# Designing a minibinder against an anti-sigma factor antagonist: a helix, a loop and a mixed surface

The target was an anti-sigma factor antagonist from an Acidobacteriota bacterium, from a family of small proteins that help bacteria control sigma factors by switching partners. The site posed a mixed chemical problem: greasy patches that reward nonpolar side chains lay close to positively charged and polar residues that ask for something different. A 79-residue minibinder had to satisfy both. All structures and binding outcomes described here were computed from modelled interfaces, and none was measured.

Target sequence: MSLSIEIRQIEVVVVLELAGRLSVLEPEVKQIARRLIERGARFFIINLANVSYLDNFGLGQLCWIYTVVRNRGGDMKLLKPTPRIKQLLNITKLDTVFESCDREADAIASMPVVRTSVSV

Starting design: NNKYLEKKENETEEEKRERLTKFAIDVAIELKDALPKLADKIKDFLKDGDEKSMKEVLIAIFIVQFLAGELLMVLKELA

The predicted pose of the binder on its target:
């Protein structure tokens, strides 16, 4: 099984639920992210909980999305990377680039949306 | 197995070929744009030599690697 992607929207945050393989043969994440960014999306959470395979090409796809959204004032976070994926991020030093969260609520709360808006 | 490279429902072989040709051209343009950015990040690292500039080189290398792989994949499908 290659890759399946489910898209959820929580206010301004897009959550991409990935399941399966994320590599060069699975460029759909880039294409979906591109279309969403063209429609104004800027804040992404990439859920990795069900990603069974991730390699350097899959990491490159994540780097592409990260750069594009950051250049447009947005951000990208990883959600629930497996122990194997955490090891890959550490070996490649991409754990210094990507922020990873274990809980979706934490990932959403940590997005750099303006928090100086008065809630009084 | 790749949904993007598979023929879509009600798509002719010629329509698929046209779609993939546009995809290949778009990726080639992205790759063309990514290479001078990688070169600039390398120049910054050779000048500054700090962790931030090395991190930027790392990101750019992974992007170039992915785009090149993406282009090769679609060109193989078009062949």
């Amino acid at each position: 099984m290659s890759l399946s992607i489910e898209i959820r929207q929580i206010e301004v945050v897009v959550v991409l639920e990935l399941a399966g393989r994320l590599s060069v043969l699975e460029p759909e994440v880039k294409q979906i992210a591109r279309r969403l960014i063209e429609r104004g999306a800027r804040f992404f959470i990439i859920n990795l909980a069900n990603v069974s395979y991730l390699d350097n090409f899959g990491l490159g796809q994540l780097c592409w999305i990260y750069t594009v959204v950051r250049n447009r004032g947005g951000d990208m976070k990883l959600l629930k990377p497996t122990p194997r994926i955490k090891q890959l991020l550490n070996i490649t030093k991409l754990d210094t680039v990507f922020e990873s969260c274990d809980r979706e609520a934490d990932a959403i709360a940590s997005m750099p949306v303006v928090r100086t808006s008065v809630s009084v | 197995n790749n949904k993007y490279l598979e023929k879509k429902e009600n798509e002719t072989e010629e329509e698929k070929r046209e779609r993939l040709t546009k995809f290949a051209i778009d990726v080639a343009i992205e790759l063309k744009d990514a290479l001078p950015k990688l070169a600039d990040k390398i120049k910054d690292f050779l000048k500054d030599g700090d962790e931030k500039s090395m991190k930027e080189v790392l990101i750019a290398i992974f992007i170039v690697q992915f785009l090149a792989g993406e282009l090769l994949m679609v060109l193989k499908e078009l062949a």

## The site and the starting contacts

The target's nonpolar surface included Leu25, Pro27, Leu59, Cys63, Leu94 and Val97, with Lys30, Arg34 and Lys93 supplying positive charge nearby. The binder met it with an N-terminal loop near Leu25, with Glu30 on its first helix, and with a long stretch of its second helix. Each design below was compared with the parent sequence, meaning the best design up to that point.

## The second helix and its neighbors

The first design carried Tyr4→His/Leu58→Asp/Ile59→Phe/Phe66→Leu, and the predicted verdict was a severely impaired binder. In the parent sequence, Tyr4 packed on the target's Gln31, Leu58 on Lys93 and Leu94, Ile59 on Val97, and Phe66 on Lys30, Gly60 and Gln61. The variant's model gave no reliable placement, so its new contacts could not be read. The charge of Asp58 beside the target's Leu94 may have contributed, but four replacements arrived together. The parent sequence stayed unchanged.

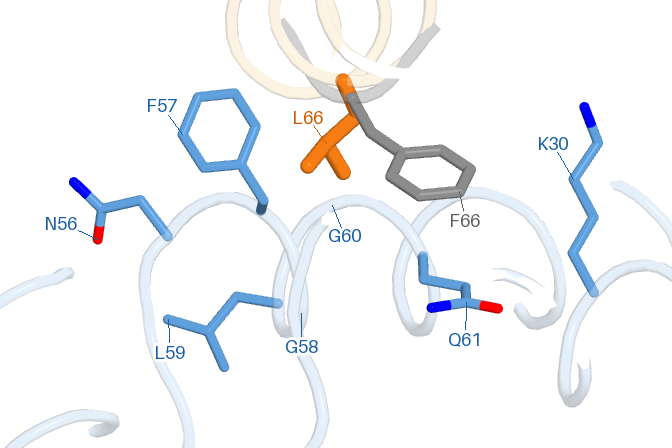
Phe66→Leu, with the old side chain in gray, the new one in orange and the target's residues, including Lys30, Phe57, Gly60 and Gln61, in blue; the variant is laid onto the earlier design's pose. These views use one predicted model apiece and draw its polar contacts as dashes; the text follows the consensus of the predictions, so the two can differ.

Swapped into the parent sequence, Asn2→Ile/Lys55→Tyr/Phe62→Tyr/Glu70→Gln was predicted to impair binding, and it was not kept. Asn2 had used its side chain to hydrogen-bond to the backbone of the target's Leu25 while packing on Leu25 and Pro27; Ile2 kept only the Leu25 packing. Tyr55 still packed on Thr96 and Val97, as Lys55 had. Tyr62 held on to Asn56, Cys63, Thr92 and Leu94 but lost Leu59 and Gly60. Gln70 gave up Glu70's salt bridge with Lys30. Away from the replacements, the binder's Glu30 lost its hydrogen bond to Trp64. The polar hydroxyl of Tyr62 may have suited this greasy pocket poorly, though the design could not isolate it.

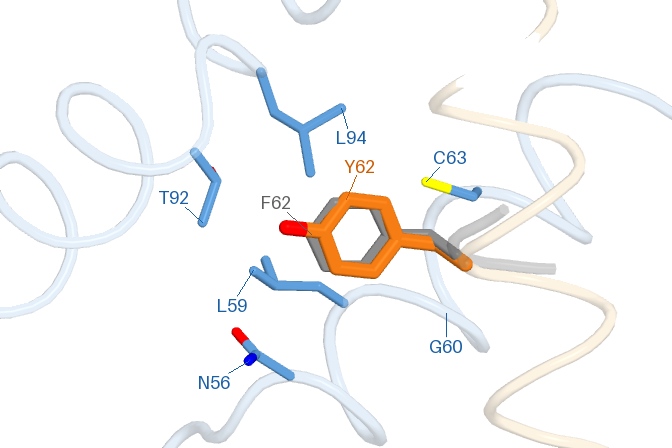
Phe62→Tyr beside the target's Asn56, Leu59, Gly60, Cys63, Thr92 and Leu94.

Lys55→Gln/Ile63→Asn/Leu67→Tyr was predicted to weaken binding, so the parent sequence stood. Gln55 kept Lys55's packing on the target's Thr96 and Val97 and added a side-chain hydrogen bond to the backbone of Thr96. Asn63 exchanged Ile63's packing on Cys63 and Trp64 for hydrogen bonds to the Trp64 backbone and to Thr67. Tyr67 bonded to and packed on Trp64, where Leu67 had made only a glancing contact with Lys30. Meanwhile the binder's Glu30 lost its hydrogen bond to Trp64, and Gln65 and Met73 lost packing on Phe57 and Pro27. The new polar contacts evidently did not compensate in the model, perhaps because polar Asn63 was a poor substitute for nonpolar Ile63.

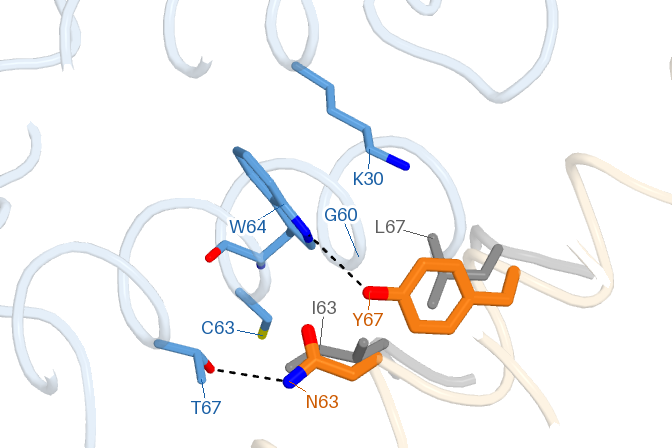
Ile63→Asn and Leu67→Tyr near the target's Lys30, Gly60, Cys63, Trp64 and Thr67.

## The charged patch and the helix core

With Glu30→Trp alone, predicted binding held steady versus the parent sequence, and the replacement was not carried forward. Glu30, on the binder's first helix, had formed salt bridges with the target's Lys30 and Arg34 and a hydrogen bond to Trp64. Trp30 lost all of these and packed on Lys30 instead. Elsewhere, the binder's Ile59 gained packing on Tyr66 while Met73 lost Pro27. The large aromatic surface of Trp30 may have offset the missing charge.

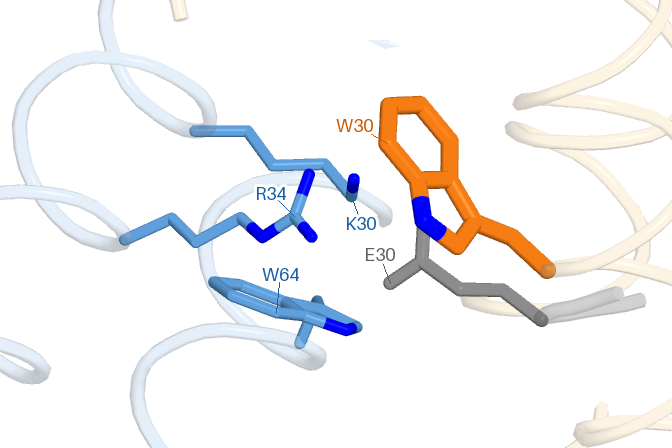
Glu30→Trp beside the target's Lys30, Arg34 and Trp64.

Adding Phe62→Gln/Gln65→Asp/Phe66→Ile to the binder was expected to make binding much weaker, and the parent sequence was retained. Phe62 had packed on the target's Asn56, Leu59, Gly60, Cys63, Thr92 and Leu94. Gln65 had hydrogen-bonded through its side chain to the Asn56 backbone and packed on Asn56 and Phe57, and Phe66 had covered Lys30, Gly60 and Gln61. No trustworthy arrangement emerged for the variant. Polar Gln62 was probably a poor match for Leu59 and Leu94, but its share of the loss is unknown.

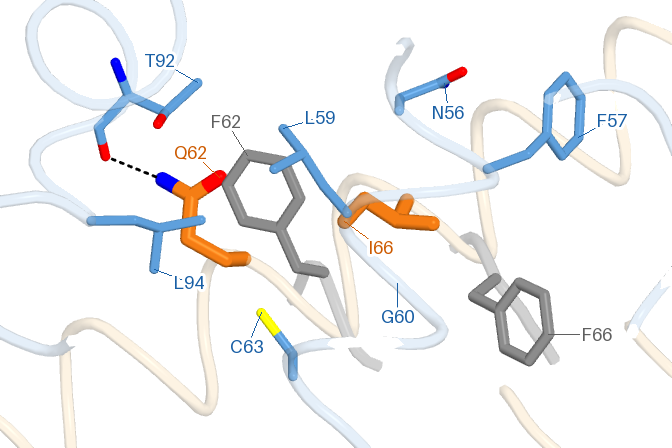
Phe62→Gln and Phe66→Ile around the target's Asn56, Phe57, Leu59, Gly60, Cys63, Thr92 and Leu94.

The next design combined Lys3→Arg/Glu30→Ala/Ile63→Leu/Phe66→Leu, and the modelled verdict was again a severely impaired binder, so nothing was carried forward. Lys3 had hydrogen-bonded to the target's Glu28 through its own backbone, Glu30 had served the charged patch, Ile63 had packed on Cys63 and Trp64, and Phe66 on Lys30, Gly60 and Gln61. The variant's interface could not be modelled with confidence, so the contacts do not show which change mattered. Losing the aromatic ring at position 66 may have contributed.

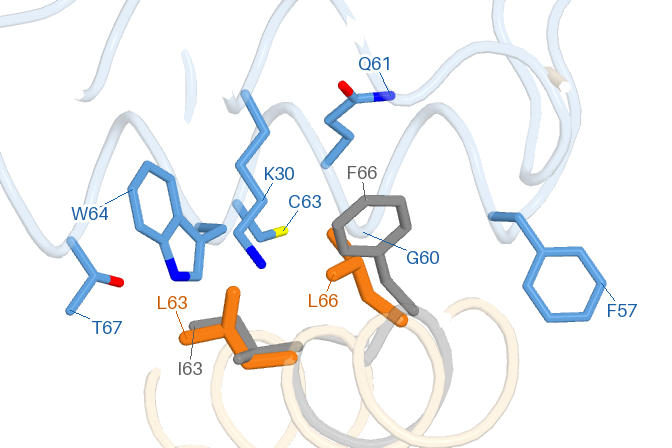
Phe66→Leu and Ile63→Leu, laid onto the earlier design's pose, with the target's Lys30, Phe57, Gly60, Gln61, Cys63, Trp64 and Thr67.

Swapped into the parent sequence, Glu30→Tyr/Lys55→Leu/Leu58→Ile/Ile59→Asp was predicted to impair binding badly, and it was set aside. Besides Glu30's polar contacts, the parent had Lys55 packed on the target's Thr96 and Val97, Leu58 on Lys93 and Leu94, and Ile59 on Val97. The model offered no dependable view of what replaced them. A charged Asp59 facing nonpolar Val97 is one plausible cause among four replacements.

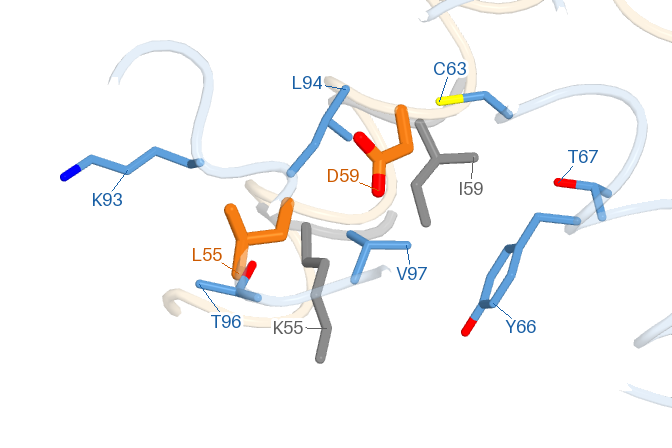
Ile59→Asp and Lys55→Leu, laid onto the earlier design's pose, near the target's Cys63, Tyr66, Thr67, Lys93, Leu94, Thr96 and Val97.

## The N-terminal loop and the far end of helix 2

Asn1→Ser was predicted to improve binding, and Ser1 became part of the parent sequence. The direct contacts were slight on both sides of the change: Asn1 had brushed the target's Ser2, and Ser1 brushed Glu26. Farther away, the binder's Ile59 gained packing on Tyr66, and Met73 moved from Pro27 to Val24. These small shifts do not clearly explain the gain.

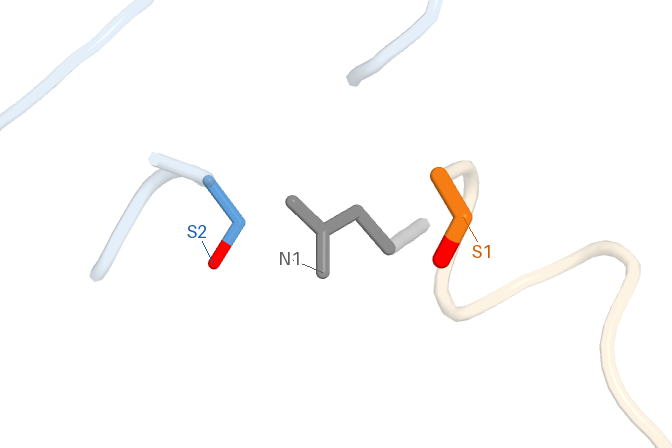
Asn1→Ser beside the target's Ser2.

With Lys3→Asn/Tyr4→Phe/Gln65→Met/Glu70→Phe, predicted binding improved over the parent sequence, and all four replacements were carried forward. Lys3 had paired with the target's Glu28; Asn3 packed on Leu25. Tyr4 had lacked a steady contact, whereas Phe4 made a backbone-to-backbone hydrogen bond with Leu25 and packed on Pro27. Met65 lost Gln65's hydrogen bond to the Asn56 backbone but kept the packing on Asn56 and Phe57. Phe70 exchanged Glu70's salt bridge with Lys30 for packing on Val24 and Pro27. The binder's Leu5 also came to rest on Leu25. Nonpolar Phe70 may have suited Val24 and Pro27 better than a charged side chain, but the gain belongs to the set.

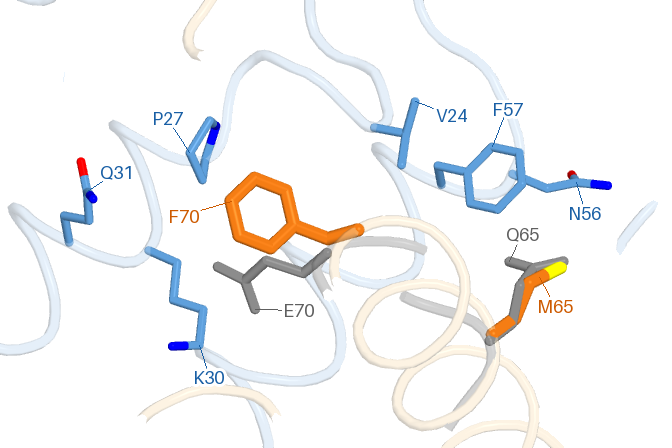
Gln65→Met and Glu70→Phe near the target's Val24, Pro27, Lys30, Gln31, Asn56 and Phe57.

Adding Glu30→Asp to the binder was expected to make binding no different, and Glu30 remained. Asp30 preserved both salt bridges, with the target's Lys30 and Arg34. The only other shift was in the binder's Phe66, which gained packing on Lys30 and lost it on Phe57. The steady result probably reflects the negative charge that both side chains carry.

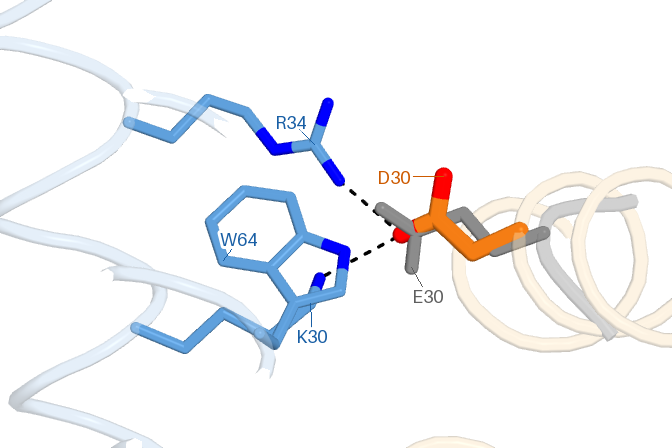
Glu30→Asp beside the target's Lys30, Arg34 and Trp64.

Leu5→Met was tested alone, and the predicted verdict was an impaired binder, so Leu5 stayed. Met5 still packed on the target's Leu25, just as Leu5 had, so the direct contact does not explain the loss. The neighborhood did change: the binder's Asn3 left Leu25, Phe4 lost its backbone hydrogen bond with that same residue, and Phe23 no longer packed on Gln31. The different shape of the Met side chain may have unsettled the loop.

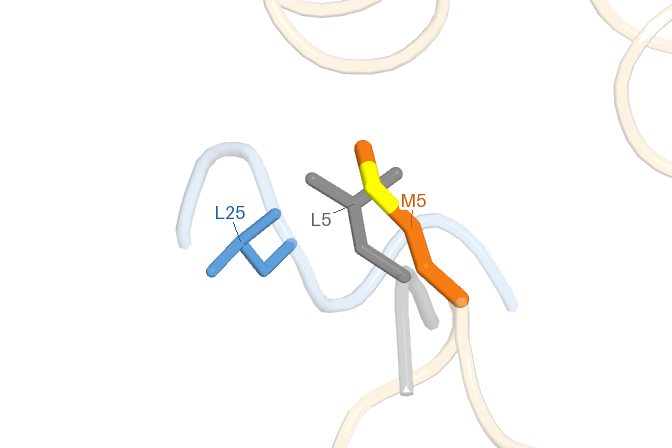
Leu5→Met beside the target's Leu25.

## The Phe62 pocket and the surfaces around it

Swapped into the parent sequence, Phe62→Trp was predicted to impair binding strongly, and it was rejected. Trp62 kept Phe62's packing on the target's Asn56, Leu59, Cys63, Thr92 and Leu94, losing only Gly60. Other losses were scattered: the binder's Asn2 dropped its backbone hydrogen bond to Ser2, Asn3 left Leu25, and Ile59 left Cys63. With no other replacement present, the penalty can be assigned to Trp62, whose greater bulk may have fitted the pocket poorly.

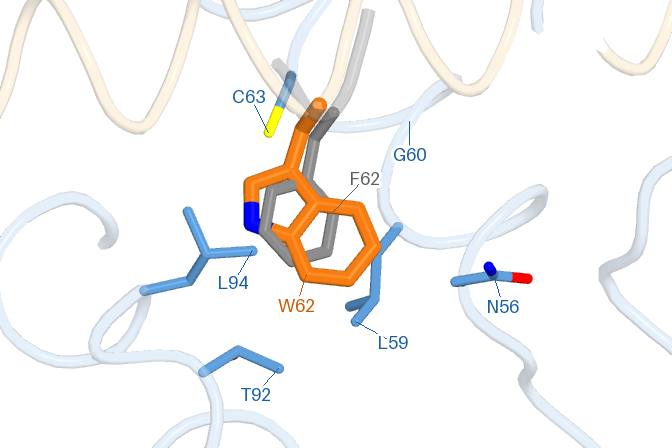
Phe62→Trp beside the target's Asn56, Leu59, Gly60, Cys63, Thr92 and Leu94.

Ile63→Val/Phe66→Tyr/Gly69→Ala/Met73→Trp was predicted to weaken binding greatly, leaving the parent sequence in place. Val63 preserved the packing on the target's Cys63 and Trp64. Tyr66 gained Lys30 but lost Pro27, while keeping Phe57, Gly60 and Gln61. Ala69 packed on Phe57, which Gly69 had only grazed, and Trp73 kept Leu25 but lost Val24. The binder's Asn3 and Phe4 also lost their contacts with Leu25. Bulky Trp73 may have crowded the loop at this shared residue, though the combination leaves that open.

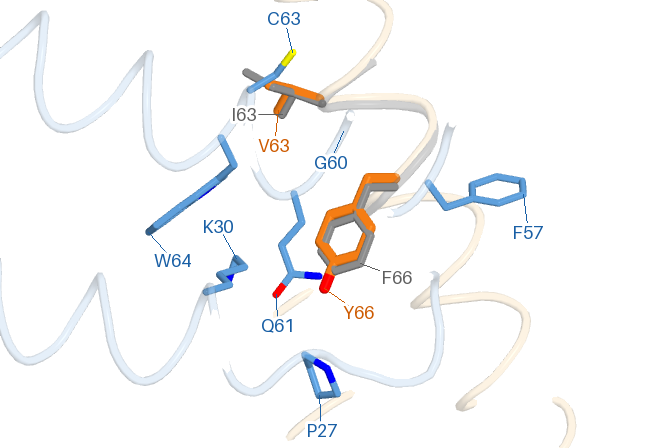
Phe66→Tyr and Ile63→Val near the target's Pro27, Lys30, Phe57, Gly60, Gln61, Cys63 and Trp64.

## The loop revisited, and positions beyond the contact surface

With Asn3→Tyr/Phe4→Met/Leu5→Glu, predicted binding deteriorated versus the parent sequence, and none of the three was kept. Tyr3 packed on the target's Gln31 instead of Leu25. Met4 lost both the backbone bond with Leu25 and the packing on Pro27, and Glu5 lost its hold on Leu25. The binder's Asn2 also dropped its backbone hydrogen bond to Ser2. A charged Glu5 was probably unsuited to nonpolar Leu25, although its neighbors changed at the same time.

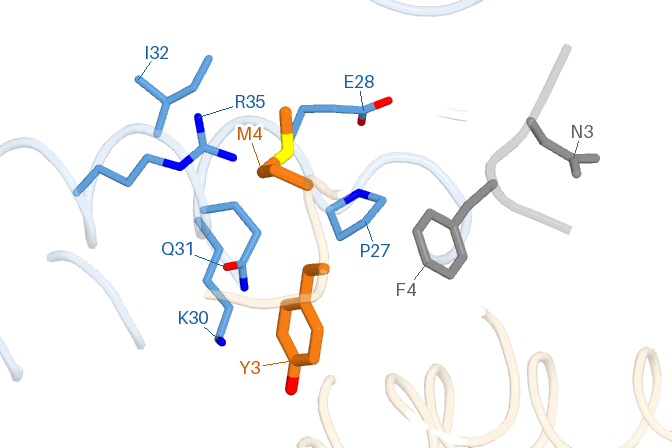
Phe4→Met and Asn3→Tyr, with the old binder laid onto the new pose, near the target's Pro27, Glu28, Lys30, Gln31, Ile32 and Arg35.

Adding Ser1→Asn/Asp44→Lys/Ile59→Leu/Phe70→Glu to the binder was expected to make binding weaker, and the parent sequence was kept. Asn1 lost Ser1's light touch on the target's Met1 and Ser2. Position 44 made no steady contact with either side chain, and Leu59 matched Ile59's packing on Cys63, Tyr66 and Val97. Glu70 formed a salt bridge with Lys30 but gave up Phe70's packing on Val24 and Pro27. Contacts from the binder's Asn2, Asn3 and Phe4 to the target's Ser2 and Leu25 also disappeared. The exchange of a nonpolar ring for a charge at position 70 may have been costly.

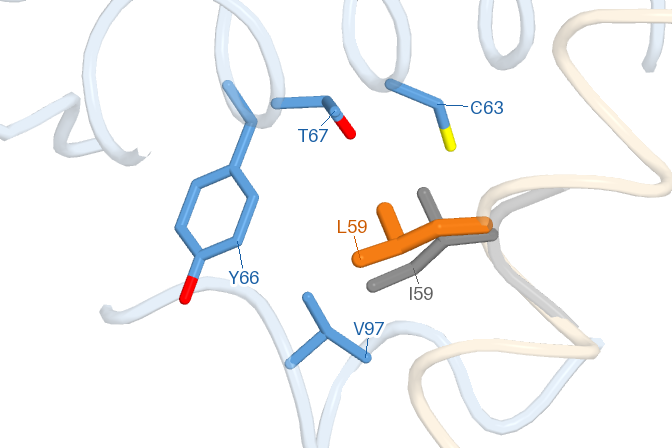
Ile59→Leu beside the target's Cys63, Tyr66, Thr67 and Val97.

Another design carried Asp44→Glu/Leu58→Ile/Val74→Leu, and the modelled verdict was an equivalent binder, so the parent sequence did not change. Positions 44 and 74 had no steady target contact before or after. Ile58 retained Leu58's packing on the target's Lys93 and Leu94, while the binder's Phe62 lost Gly60. The similar size and nonpolar character of Leu and Ile fit the flat result.

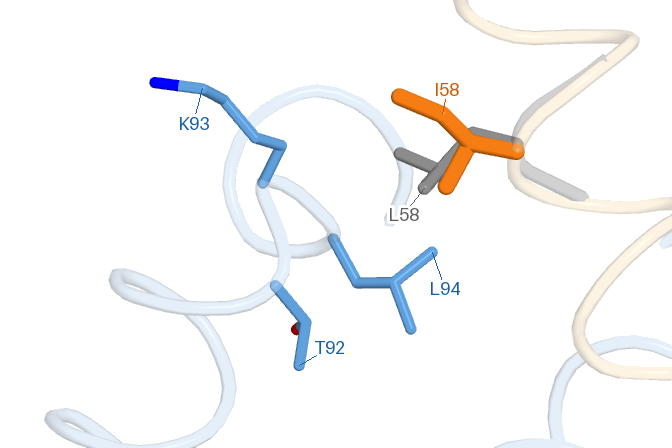
Leu58→Ile beside the target's Thr92, Lys93 and Leu94.

Swapped into the parent sequence, Phe4→Tyr/Asn10→Gly/Phe23→Ala was predicted to boost binding, and all three replacements were carried forward. Tyr4 kept Phe4's backbone-to-backbone hydrogen bond with the target's Leu25 and its packing on Pro27, then added packing on and a hydrogen bond to Gln31. Position 10 touched nothing steadily in either version, and Ala23 only skimmed Gln31, on which Phe23 had packed. The polar hydroxyl of Tyr4 probably suited polar Gln31, but the design did not separate the three effects.

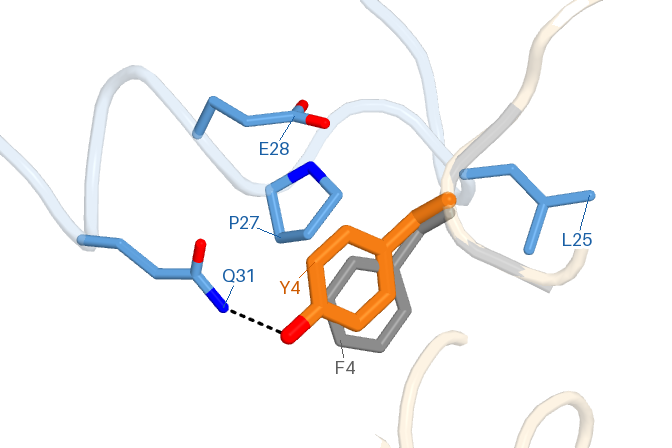
Phe4→Tyr beside the target's Leu25, Pro27, Glu28 and Gln31.

## Across the second helix again

Asn2→Gln/Lys55→Met/Leu58→Ile/Phe66→Met was predicted to weaken binding greatly, and it was not adopted. Gln2 lost Asn2's packing on the target's Met1 and backbone hydrogen bond to Ser2. Met55 lost Lys55's side-chain hydrogen bond to the Thr96 backbone, packing on Lys93 and Val97 instead. Ile58 made only light contact with Thr92, Lys93 and Leu94. Met66 gained Trp64 but lost Val24, Pro27 and Phe57. The loss of Phe66's aromatic ring may have mattered, but four positions had changed.

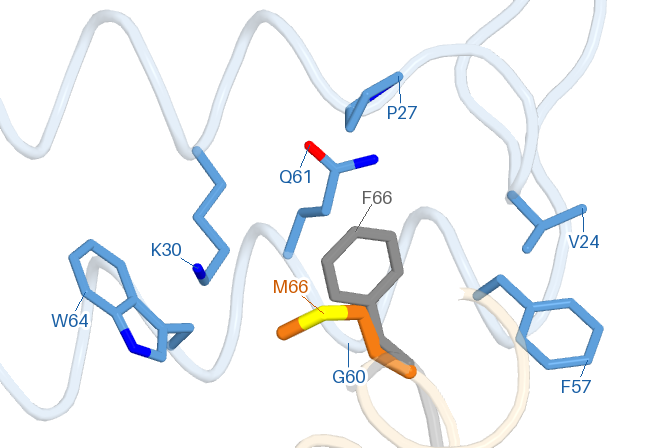
Phe66→Met near the target's Val24, Pro27, Lys30, Phe57, Gly60, Gln61 and Trp64.

With Leu58→Phe/Phe62→Leu/Met65→Glu, predicted binding held steady versus the parent sequence, which was retained. Phe58 packed on the target's Thr92 and Leu94, giving up Lys93. Leu62 kept Asn56 and Cys63 but lost Leu59, Thr92 and Leu94. Glu65 replaced Met65's packing on Asn56 and Phe57 with a hydrogen bond to Asn56. The larger Phe58 may have offset the smaller Leu62 near Leu94.

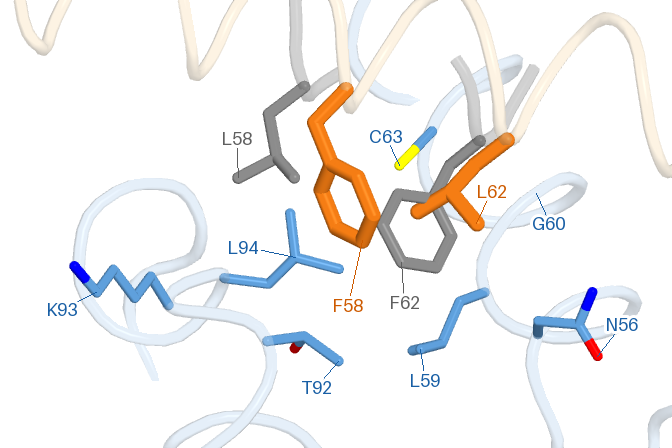
Phe62→Leu and Leu58→Phe near the target's Asn56, Leu59, Gly60, Cys63, Thr92, Lys93 and Leu94.

## The resulting interface

The best predicted design was therefore the one that gained Tyr4, Gly10 and Ala23. It was predicted to bind far better than the starting design, from which it differed by Ser1, Asn3, Gly10, Ala23, Met65 and Phe70; Tyr4 had returned to its original identity.

Best predicted design: SNNYLEKKEGETEEEKRERLTKAAIDVAIELKDALPKLADKIKDFLKDGDEKSMKEVLIAIFIVMFLAGFLLMVLKELA

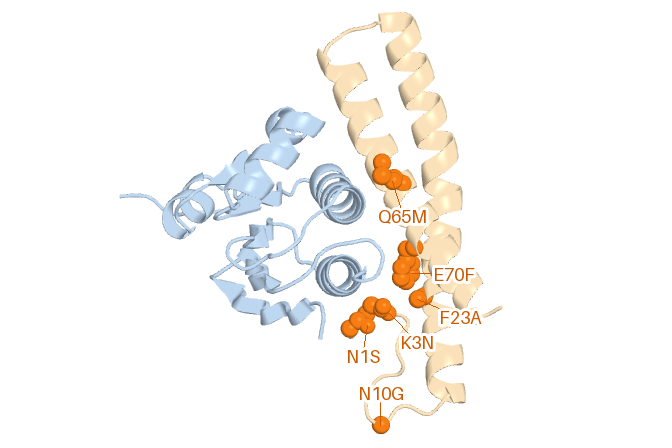
The whole final complex, with the target in pale blue, the binder in pale orange and the side chains that differ from the start shown as orange spheres.

## What this target wants from a binder

The predictions favored a nonpolar face on the second helix. Phe62 was its clearest requirement: Trp alone was strongly unfavorable, and Tyr and Gln appeared only in weaker combinations. Leu was tolerated once, alongside Phe58 and Glu65. Phe66 also merited keeping, since Leu, Ile, Tyr and Met all appeared in much weaker designs, though never alone. Ile59 and Ile63 called for nonpolar side chains, but even close relatives there lacked a clean test. At position 58, Leu was a sound choice; Ile and Phe each appeared in an equivalent design, while Asp did not.

At the edges, the predictions favored Lys55, which combined packing with a hydrogen bond to the Thr96 backbone, and Phe70, which packed on Val24 and Pro27. Neither preference was isolated. Met65 belonged to an improved set, but Glu65 was tolerated in another. Glu30 suited Lys30 and Arg34, and Asp served equally well. Trp30 was also neutral in the starting background, so a negative charge was helpful chemistry rather than a proven necessity.

In the loop, Leu5 was favored over Met in a direct comparison, and Ser1 over Asn in another. Asn3 and Tyr4 accompanied improvements, with Tyr4 serving both Pro27 and Gln31. The main things to avoid were charges facing Leu25, Leu94 or Val97, extra bulk at position 62, and polar replacements that sacrifice nonpolar packing. An added hydrogen bond or salt bridge did not by itself predict a better binder.